The target is the leucine-responsive regulatory protein from Pseudomonadota, and the binder is a 91-residue minibinder.

Target sequence: MDDNFDDADRTILRLMQSDRRIGLEVMAEECGLSVPSVQRRQKRLKDAGVIKQEVAILDPARLDYNMTLIVLVELERESLQQLDMFRKLARNEPQVQQCYYVTGDADFILICTARDMQDFEELTHRLFFENSNVRRFRTSVTMERTKVGLTLPI

Starting binder, the first current lead: GGNEIFTASLVIPARLKDGGKEIPSEVHFKLEVPDKEIAEELQKLMKRVEENAKGWTFKEAVAFMNKLYNLMMEAKKTGNYDKLKEYLKEN

Co-folded model of the target and the binder:
């Protein structure tokens, strides 16, 4: 492995995960570096794929996405092509926020967002009708989004 | 702390139907209320629904859950459980 992350790199990554509004001058001060140095490190981390995306996190309720649903999907296991078709479908569906190929009784776990239960019902037709290899699925309605995030404890 | 929360849980078997195809599913649903008597009546209703819902489509299951969910959310927002109680008496 050729990735060597010093303390400054880790500080930059930590700050970027906590608050996007932290400016380059604050980061430079925390690292003991110049602003151009911090910028070069960020570019290197982005080019190396350590920083994969920079996106805003929105409040779903403020935008009328009032439900989060966890869906366990079981596929018929007769075709690898159908597995890849389901992956493509899930990747391209805006209301699927996360899709995991998992061990255990289910093949996939989906984290879905929806405006309401009717909207979710329509989503299930888009997801499962176009993949005839879905054997069954199970839906859990989320009661609370107690902690939702992708930050790493670095 | 949190001894004031009572639950009613339901697993609804439901079939997604589209274009002559059916995919079996089930929906796991839980409601929380501040009153044990309401929770008991919800559980009784949900048990009757489980016994009668074996022929339900997914759309029918979602409609039932949406009705209960909306009554619950209104009750939690307002603190007034009268509409939910009336629904439980009628069903």
């Amino acid at each position: 492995m050729d990735d060597n992350f010093d303390d400054a790199d880790r500080t930059i990554l930590r700050l970027m995960q906590s608050d996007r509004r932290i400016g380059l001058e604050v980061m430079a001060e925390e690292c003991g570096l110049s602003v151009p140095s911090v910028q070069r490190r960020q570019k290197r981390l982005k080019d190396a794929g350590v920083i994969k995306q920079e996106v805003a996190i929105l409040d779903p309720a403020r935008l009328d996405y009032n439900m989060t649903l966890i869906v366990l999907v079981e596929l018929e296991r007769e075709s690898l092509q159908q597995l890849d078709m389901f992956r493509k479908l899930a990747r391209n569906e805006p209301q699927v926020q996360q899709c995991y190929y998992v061990t255990g009784d289910a093949d996939f776990i989906l984290i879905c967002t929806a405006r309401d239960m009717q909207d979710f019902e329509e989503l299930t037709h888009r997801l499962f009708f176009e993949n005839s290899n879905v054997r069954r699925f199970r839906t859990s309605v989320t009661m609370e989004r107690t902690k939702v995030g992708l930050t790493l404890p670095i | 702390g949190g001894n004031e929360i009572f639950t009613a849980s339901l697993v609804i078997p439901a079939r997604l139907k589209d274009g002559g195809k059916e995919i079996p599913s089930e929906v796991h649903f839980k409601l929380e209320v501040p009153d044990k008597e309401i929770a008991e009546e919800l559980q009784k209703l949900m048990k009757r629904v489980e016994e009668n819902a074996k022929g339900w489509t997914f759309k029918e299951a979602v409609a039932f859950m949406n009705k209960l969910y909306n009554l619950m959310m209104e009750a939690k927002k307002t603190g007034n459980y009268d509409k939910l109680k009336e629904y439980l008496k009628e069903n």

Every structure and every binding outcome described here comes from a prediction model, and none has been measured in a laboratory.

## Trial 1: I23P, L31M and E32F

What happens when three positions on the binder's second strand change together, with Ile23 becoming proline, Leu31 methionine and Glu32 phenylalanine? The modelled interface deteriorates, so the starting design remains the current lead. Ile23 lies against the target's Phe128, Val134, Arg136 and Phe137. Pro23 keeps Val134 and Phe137 but trades the other two for Phe129. Met31 picks up the target's Met143 just as Phe32 loses it, and the binder's Leu16 lets go of Thr124, His125 and Phe128. Proline's smaller side chain probably covers this greasy patch less well, though the trial cannot separate the three mutations.

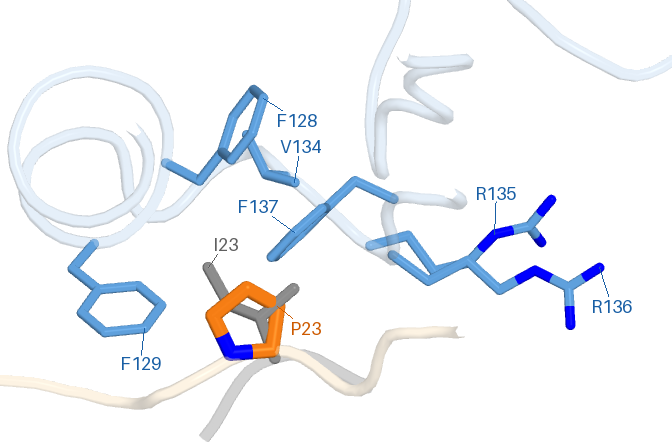
Close-up of I23P, with the old side chain gray, the new one orange and target residues, including Phe128, Val134, Arg136 and Phe137, blue. These views use one predicted model apiece and draw its polar contacts as dashes; the discussion ignores those that don't recur across predictions.

## Trial 2: I23Q, E26L and E32D

How does the same strand take a polar glutamine at 23, a leucine at 26 and a shorter acid at 32? This combination is computed to be strongly unfavorable, and the current lead stays as it was. The model no longer places the complex with confidence, so there are no new contacts to read. In the lead, Ile23 sits among apolar target side chains, Glu26 pairs backbone to backbone with Phe137 and Thr139 while its side chain rests on Arg138, and Glu32 touches Met143. A likely contributor is the polar glutamine, which suits apolar surroundings poorly, but the blame could be shared.

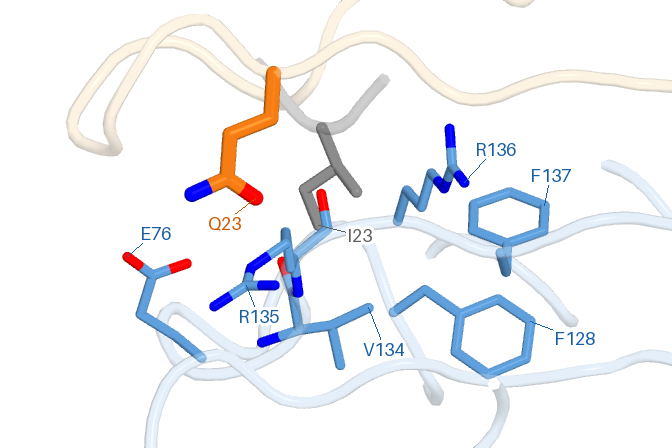
Close-up of I23Q, showing the old and new side chains near the target's Phe128, Val134, Arg136 and Phe137.

## Trial 3: L16F, V27A and N66D

Can Leu16 on the first strand become phenylalanine while Val27 shrinks to alanine and helix residue Asn66 becomes aspartate? The modelled interface deteriorates, and the lead is unchanged. Phe16 still reaches the target's Thr124 and Phe137, but exchanges His125 and Phe128 for Phe129. Position 27 has only a marginal touch on Thr139 before and after, and position 66 stays against Met117. Farther off, Lys30 and Glu32 lose Met143, and Tyr69 loses Met117. Phenylalanine may simply be too bulky for the space leucine fills, although the companion mutations leave that open.

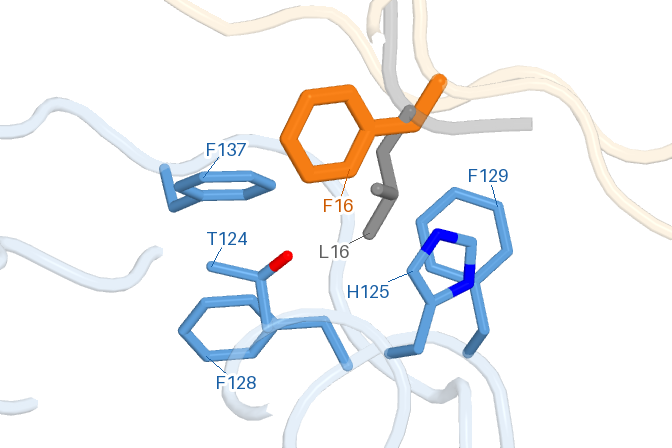
Close-up of L16F, with the target's Thr124, His125, Phe128, Phe129 and Phe137 drawn.

## Trial 4: A63K

What does a lone mutation do on the second helix, where Ala63 becomes lysine? Nothing noticeable: the prediction is about level with the current lead, which is kept. Neither the small alanine nor the long, charged lysine has a steady contact with the target. The likely reason is that this side chain sits away from the interface. With only one mutation made, the result belongs to position 63 alone.

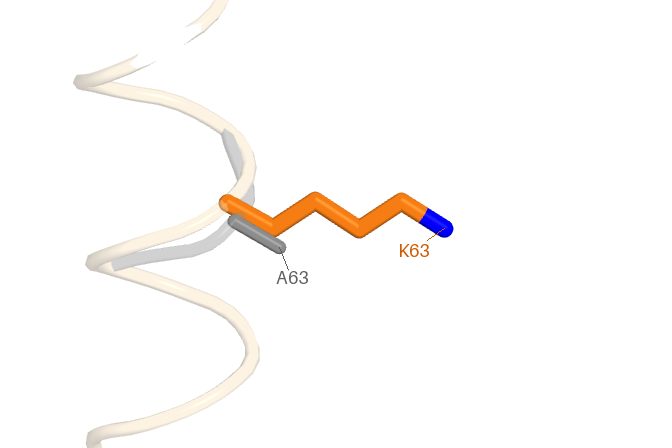
Close-up of A63K, with no target residue near enough to be drawn.

## Trial 5: S25Y, E26Y and F58Y

What if three tyrosines go in at once, at Ser25 and Glu26 on the second strand and at Phe58 on the second helix? The result is computed to be unfavorable, and the starting design still leads. The new complex has no reliable placement. In the lead, Ser25 nestles against the target's Phe137, Glu26 holds its backbone pairing and Arg138, and Phe58 lies among Phe120, Glu121, Thr124 and Phe137. Tyrosine is far larger than serine, so crowding at 25 is one plausible cause, but the trial does not isolate it.

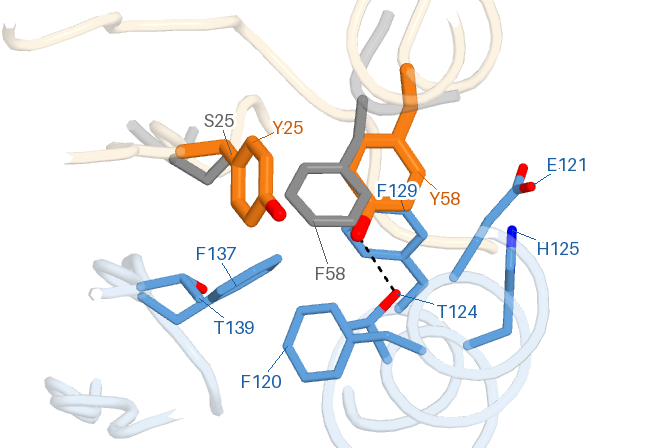
Close-up of F58Y and S25Y, with target residues including Phe120, Glu121, Thr124 and Phe137.

## Trial 6: V27I and K59R

Do two conservative mutations matter, Val27 to isoleucine on the strand and Lys59 to arginine on the helix? The prediction barely moves, and the lead is retained. Ile27 makes only marginal touches, now on the target's Met117, Thr139 and Val141. Arg59 stays against Glu121 and adds a salt bridge to it. Meanwhile the binder's Phe29 and Tyr69 both lose Met117. The gain in charge pairing may be offset by those losses, since lysine already carried the positive charge.

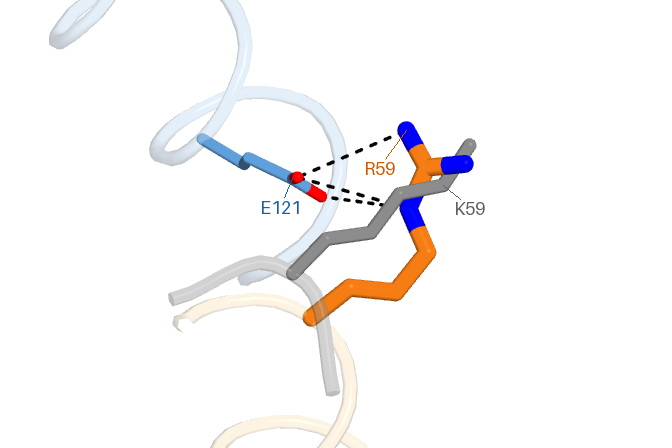
Close-up of K59R beside the target's Glu121.

## Trial 7: E26H and N66S

Can Glu26 become histidine while Asn66 on the helix becomes serine? The modelled interface is essentially unchanged, and so is the current lead. His26 gives up the side-chain contact with the target's Arg138 but keeps the backbone pairing with Phe137 and Thr139. Ser66 still rests against Met117, as asparagine did. The inference is that the backbone pairing matters more at 26 than the acidic side chain does.

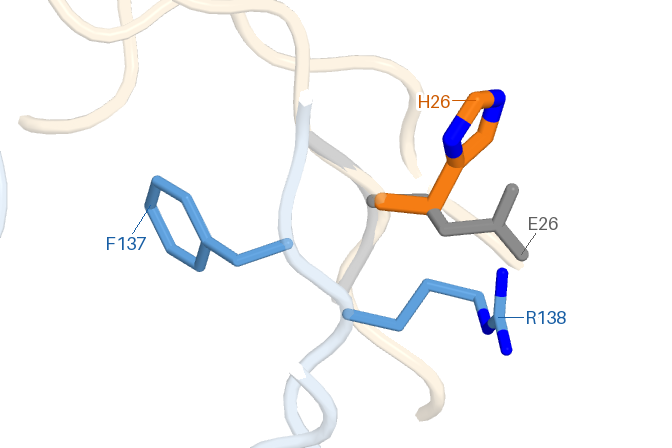
Close-up of E26H near the target's Phe137 and Arg138.

## Trial 8: I23F and F29L

What if the second strand stays apolar but changes shape, with Ile23 becoming phenylalanine and Phe29 leucine? This pair is computed to be highly unfavorable, so the starting design holds its place. The model loses confidence in how the partners fit. Ile23 had been lying against the target's Phe128, Val134, Arg136 and Phe137, and Phe29 against Met117 and Val141. One mutation adds bulk and the other removes an aromatic ring, so greasiness alone seems not to be enough here. Which one does more harm is unknown.

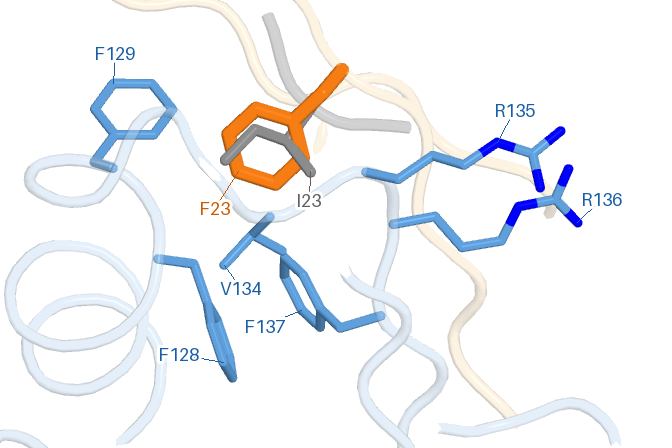
Close-up of I23F, with target residues including Phe128, Val134, Arg136 and Phe137.

## Trial 9: L16M and Y69F

How does Leu16 fare as methionine, with helix residue Tyr69 becoming phenylalanine? The modelled interface deteriorates, and the lead does not change. Met16 keeps the target's Thr124, His125 and Phe137 but swaps Phe128 for Phe129. Phe69 loses Tyr69's contact with Met117, as does Phe29. Those Met117 losses are a weak explanation, because trial 6 shows the same ones without a penalty. Methionine's longer, more flexible side chain may suit position 16 less well than leucine, but that is only an inference.

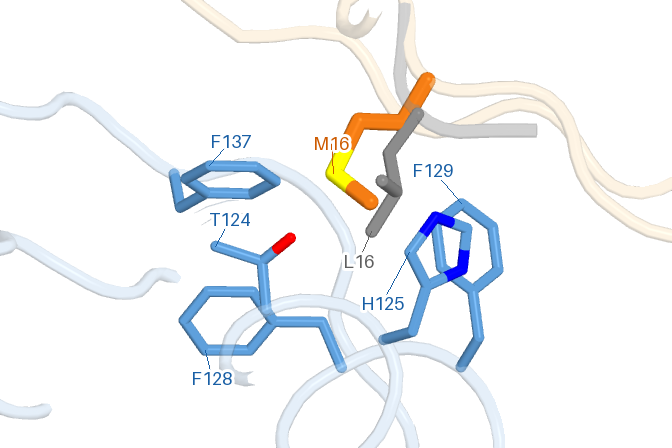
Close-up of L16M, with the target's Thr124, His125, Phe128, Phe129 and Phe137.

## Trial 10: S25N, E26W and K30R

What do asparagine at 25, tryptophan at 26 and arginine at 30 do to the second strand? They are computed to be unfavorable together, and the current lead remains the starting design. No trustworthy arrangement of the complex emerges. What is at stake is Ser25's contact with the target's Phe137, Glu26's backbone pairing and hold on Arg138, and Lys30's contact with Met143. K30R preserves charge, whereas the other two mutations add size, so crowding is again the simpler guess.

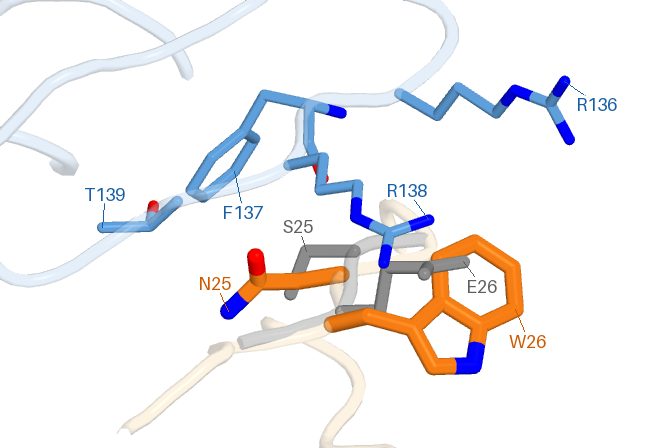
Close-up of E26W and S25N, with the target's Arg136, Phe137, Arg138 and Thr139.

## Trial 11: A14R, F58R and M65Q

What if arginines enter at Ala14 on the first strand and Phe58 on the second helix, while Met65 becomes glutamine? The modelled interface improves, and this triple mutant becomes the current lead. Arg14 now lies against the target's Glu121, where alanine had touched nothing. Arg58 gives up Phe120, Thr124 and Phe137 but forms a salt bridge with Glu121. Gln65 stays on Met117. Elsewhere, Lys21's side chain gains hydrogen bonds to the backbone of Ser132 and Val134, while Leu16 and Asp18 lose some contacts. Positive charge facing an acidic residue is a reasonable explanation, though credit cannot be divided among the three.

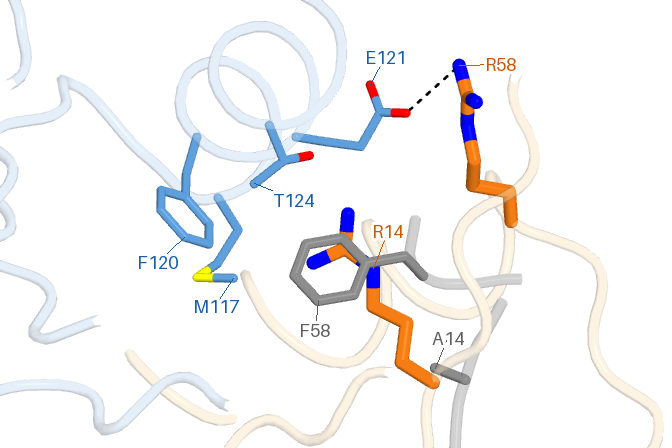
Close-up of F58R and A14R, with the old binder laid onto the new pose and the target's Met117, Phe120, Glu121 and Thr124 drawn.

## Trial 12: F29G and Y69D

In this new lead, can Phe29 lose its side chain to glycine while Tyr69 becomes aspartate? The prediction falls sharply, and the lead from trial 11 stands. The complex cannot be placed with confidence. Phe29 had rested against the target's Val141. Tyr69 had touched Met67, Val141 and Met143, with its side chain hydrogen-bonded to the backbone of the target's Asn66. The pair removes two aromatic rings and puts a negative charge in a largely apolar spot, a likely source of trouble, though the shares are unresolved.

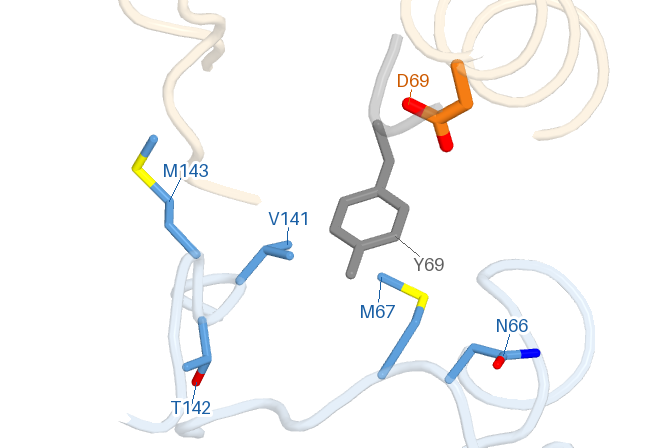
Close-up of Y69D, with the target's Asn66, Met67, Val141, Thr142 and Met143.

## Trial 13: R58F and M73K

What if Arg58 returns to phenylalanine and Met73, farther along the same helix, becomes lysine? The modelled interface deteriorates badly, and the trial 11 design is kept. Phe58 still touches the target's Glu121, and also His125, but the salt bridge is gone. Lys73 exchanges a contact with Met143 for a marginal one with the target's Asn66. Losing the charge pairing at 58 and an apolar contact at 73 could both contribute.

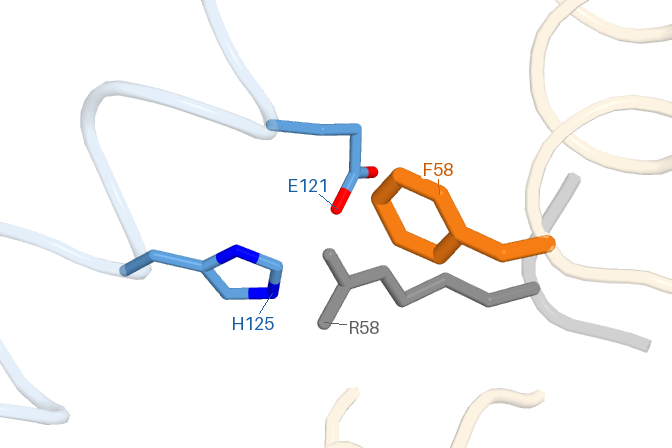
Close-up of R58F, with the target's Glu121 and His125.

## Trial 14: V62I and N70P

How does the second helix respond when Val62 becomes isoleucine and Asn70 becomes proline? The pair is computed to be favorable, and it joins the current lead. Ile62 keeps the target's Gln118 and Glu121 but releases Met117, which Val27 now touches. Position 70 has no steady contact either way. Tyr69's side chain gains a hydrogen bond to the backbone of Thr142, and the binder's Asn66 reaches Asp116, while Lys21 loses its bond to Val134 and Glu26 its contact with Arg138. Isoleucine's extra bulk may help, but the contacts do not settle which mutation matters. Proline often disturbs helices, so its acceptance here should not be generalized.

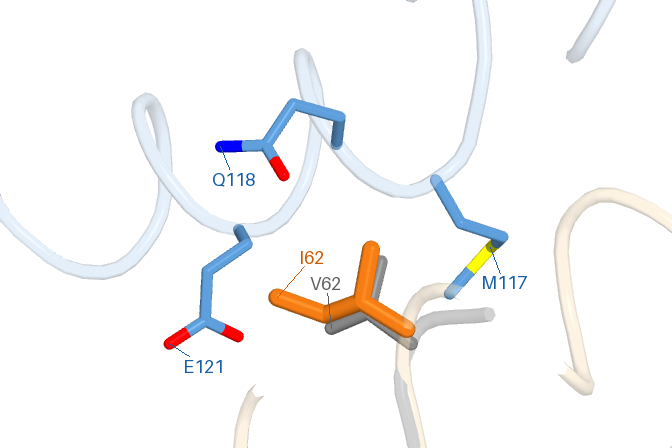
Close-up of V62I, with the target's Met117, Gln118 and Glu121.

## Trial 15: P13K

What does a single mutation at the first strand's Pro13, to lysine, do? The modelled interface improves, and Lys13 is carried into the current lead. Neither residue has a steady contact with the target, so the benefit is not explained at the site itself. Elsewhere, Asp18 gains a hydrogen bond to the target's His125, and Lys21 comes to rest against Phe129. An indirect effect through the strand is possible. The mutation came alone, so the predicted gain is its own, even if the mechanism is unclear.

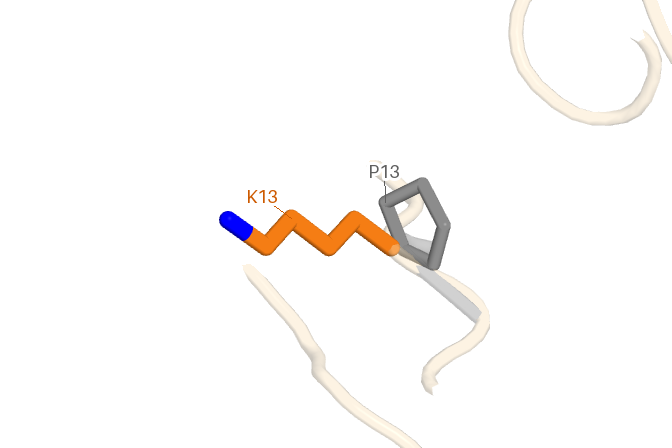
Close-up of P13K, with no target residue near enough to be drawn.

## Trial 16: G1N and R48K

Do changes at the chain's first residue, Gly1 to asparagine, and on the first helix, Arg48 to lysine, register? The prediction stays about where it was, so the trial 15 design remains the lead. None of the residues involved, old or new, has a steady contact with the target. Distance from the interface is the likely reason, and R48K also preserves the positive charge.

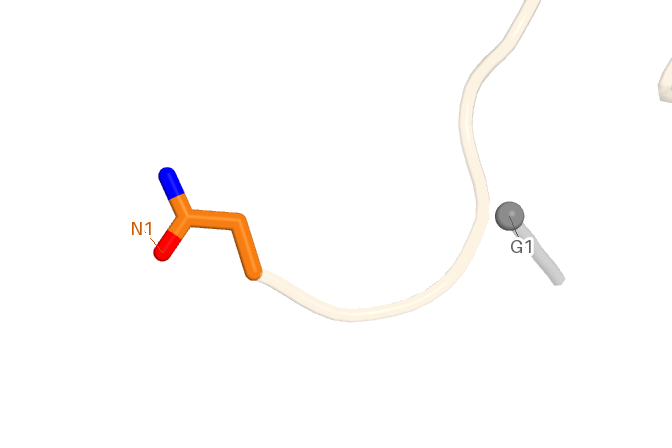
Close-up of G1N, with the old binder laid onto the new pose and no target residue near enough to be drawn.

## Trial 17: T7E, P34K and K67E

What if charges are rearranged at Thr7 on the first strand, Pro34 in a loop and Lys67 on the second helix? The outcome is neutral, and the current lead is not replaced. Again, no steady target contact exists at these positions before or after. Charge changes away from the interface probably have little to act on, although opposing small effects could cancel.

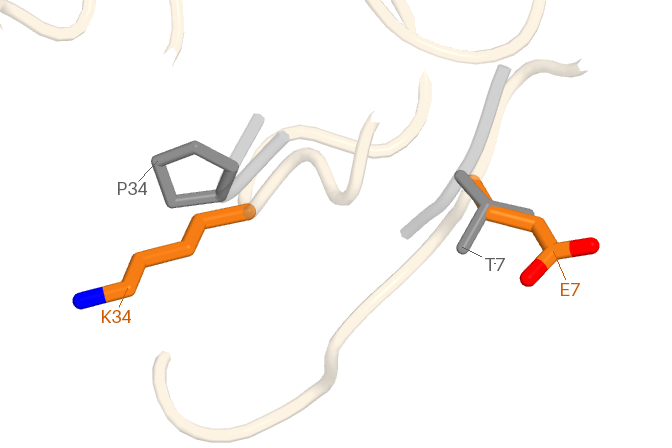
Close-up of T7E and P34K, with no target residue near enough to be drawn.

## The final design

The best design overall is the one from trial 15, carrying P13K, A14R, F58R, V62I, M65Q and N70P. It is predicted to be far better than the starting binder.

Final binder: GGNEIFTASLVIKRRLKDGGKEIPSEVHFKLEVPDKEIAEELQKLMKRVEENAKGWTRKEAIAFQNKLYPLMMEAKKTGNYDKLKEYLKEN

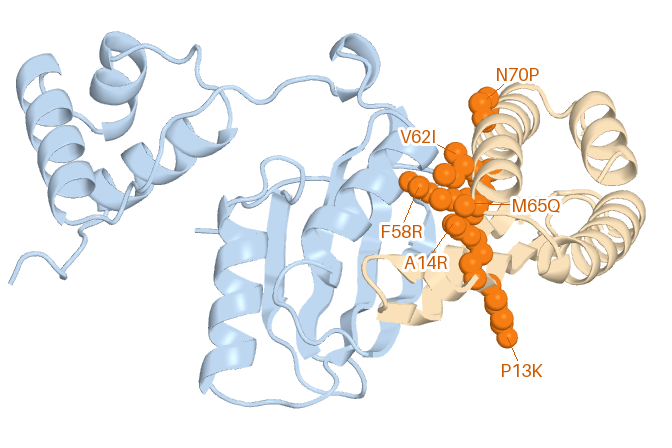
The whole final complex, with the target pale blue, the binder pale orange and the side chains that differ from the start shown as orange spheres.

## What this target wants from a binder

The predictions favor a second strand that pairs with the target's strand through the backbones of Pro24, Glu26 and His28. Position 23 wants an apolar side chain of isoleucine's shape: proline, glutamine and phenylalanine all appear in losing combinations. Serine at 25 looks best left small. Position 26 tolerates histidine, while the trials with leucine, tyrosine or tryptophan there fare worse, always alongside other mutations.

Leucine is the safest choice at 16, and aromatic residues are at 29 and 69, where Tyr69 also offers a polar group. On the helix, the target's Glu121 favors positive charge nearby, as with Arg14 and Arg58, and a modest apolar residue at 62 fits beside it. Met73 suits the target's Met143 better than lysine seems to, though that mutation was never tried alone.

What to avoid is polarity or negative charge against the apolar patches, and added bulk along the paired strand. Position 63 is free to vary, and 1, 7, 34, 48 and 67 appear so. Pro13 is the caution: a residue without a target contact can still shift the prediction.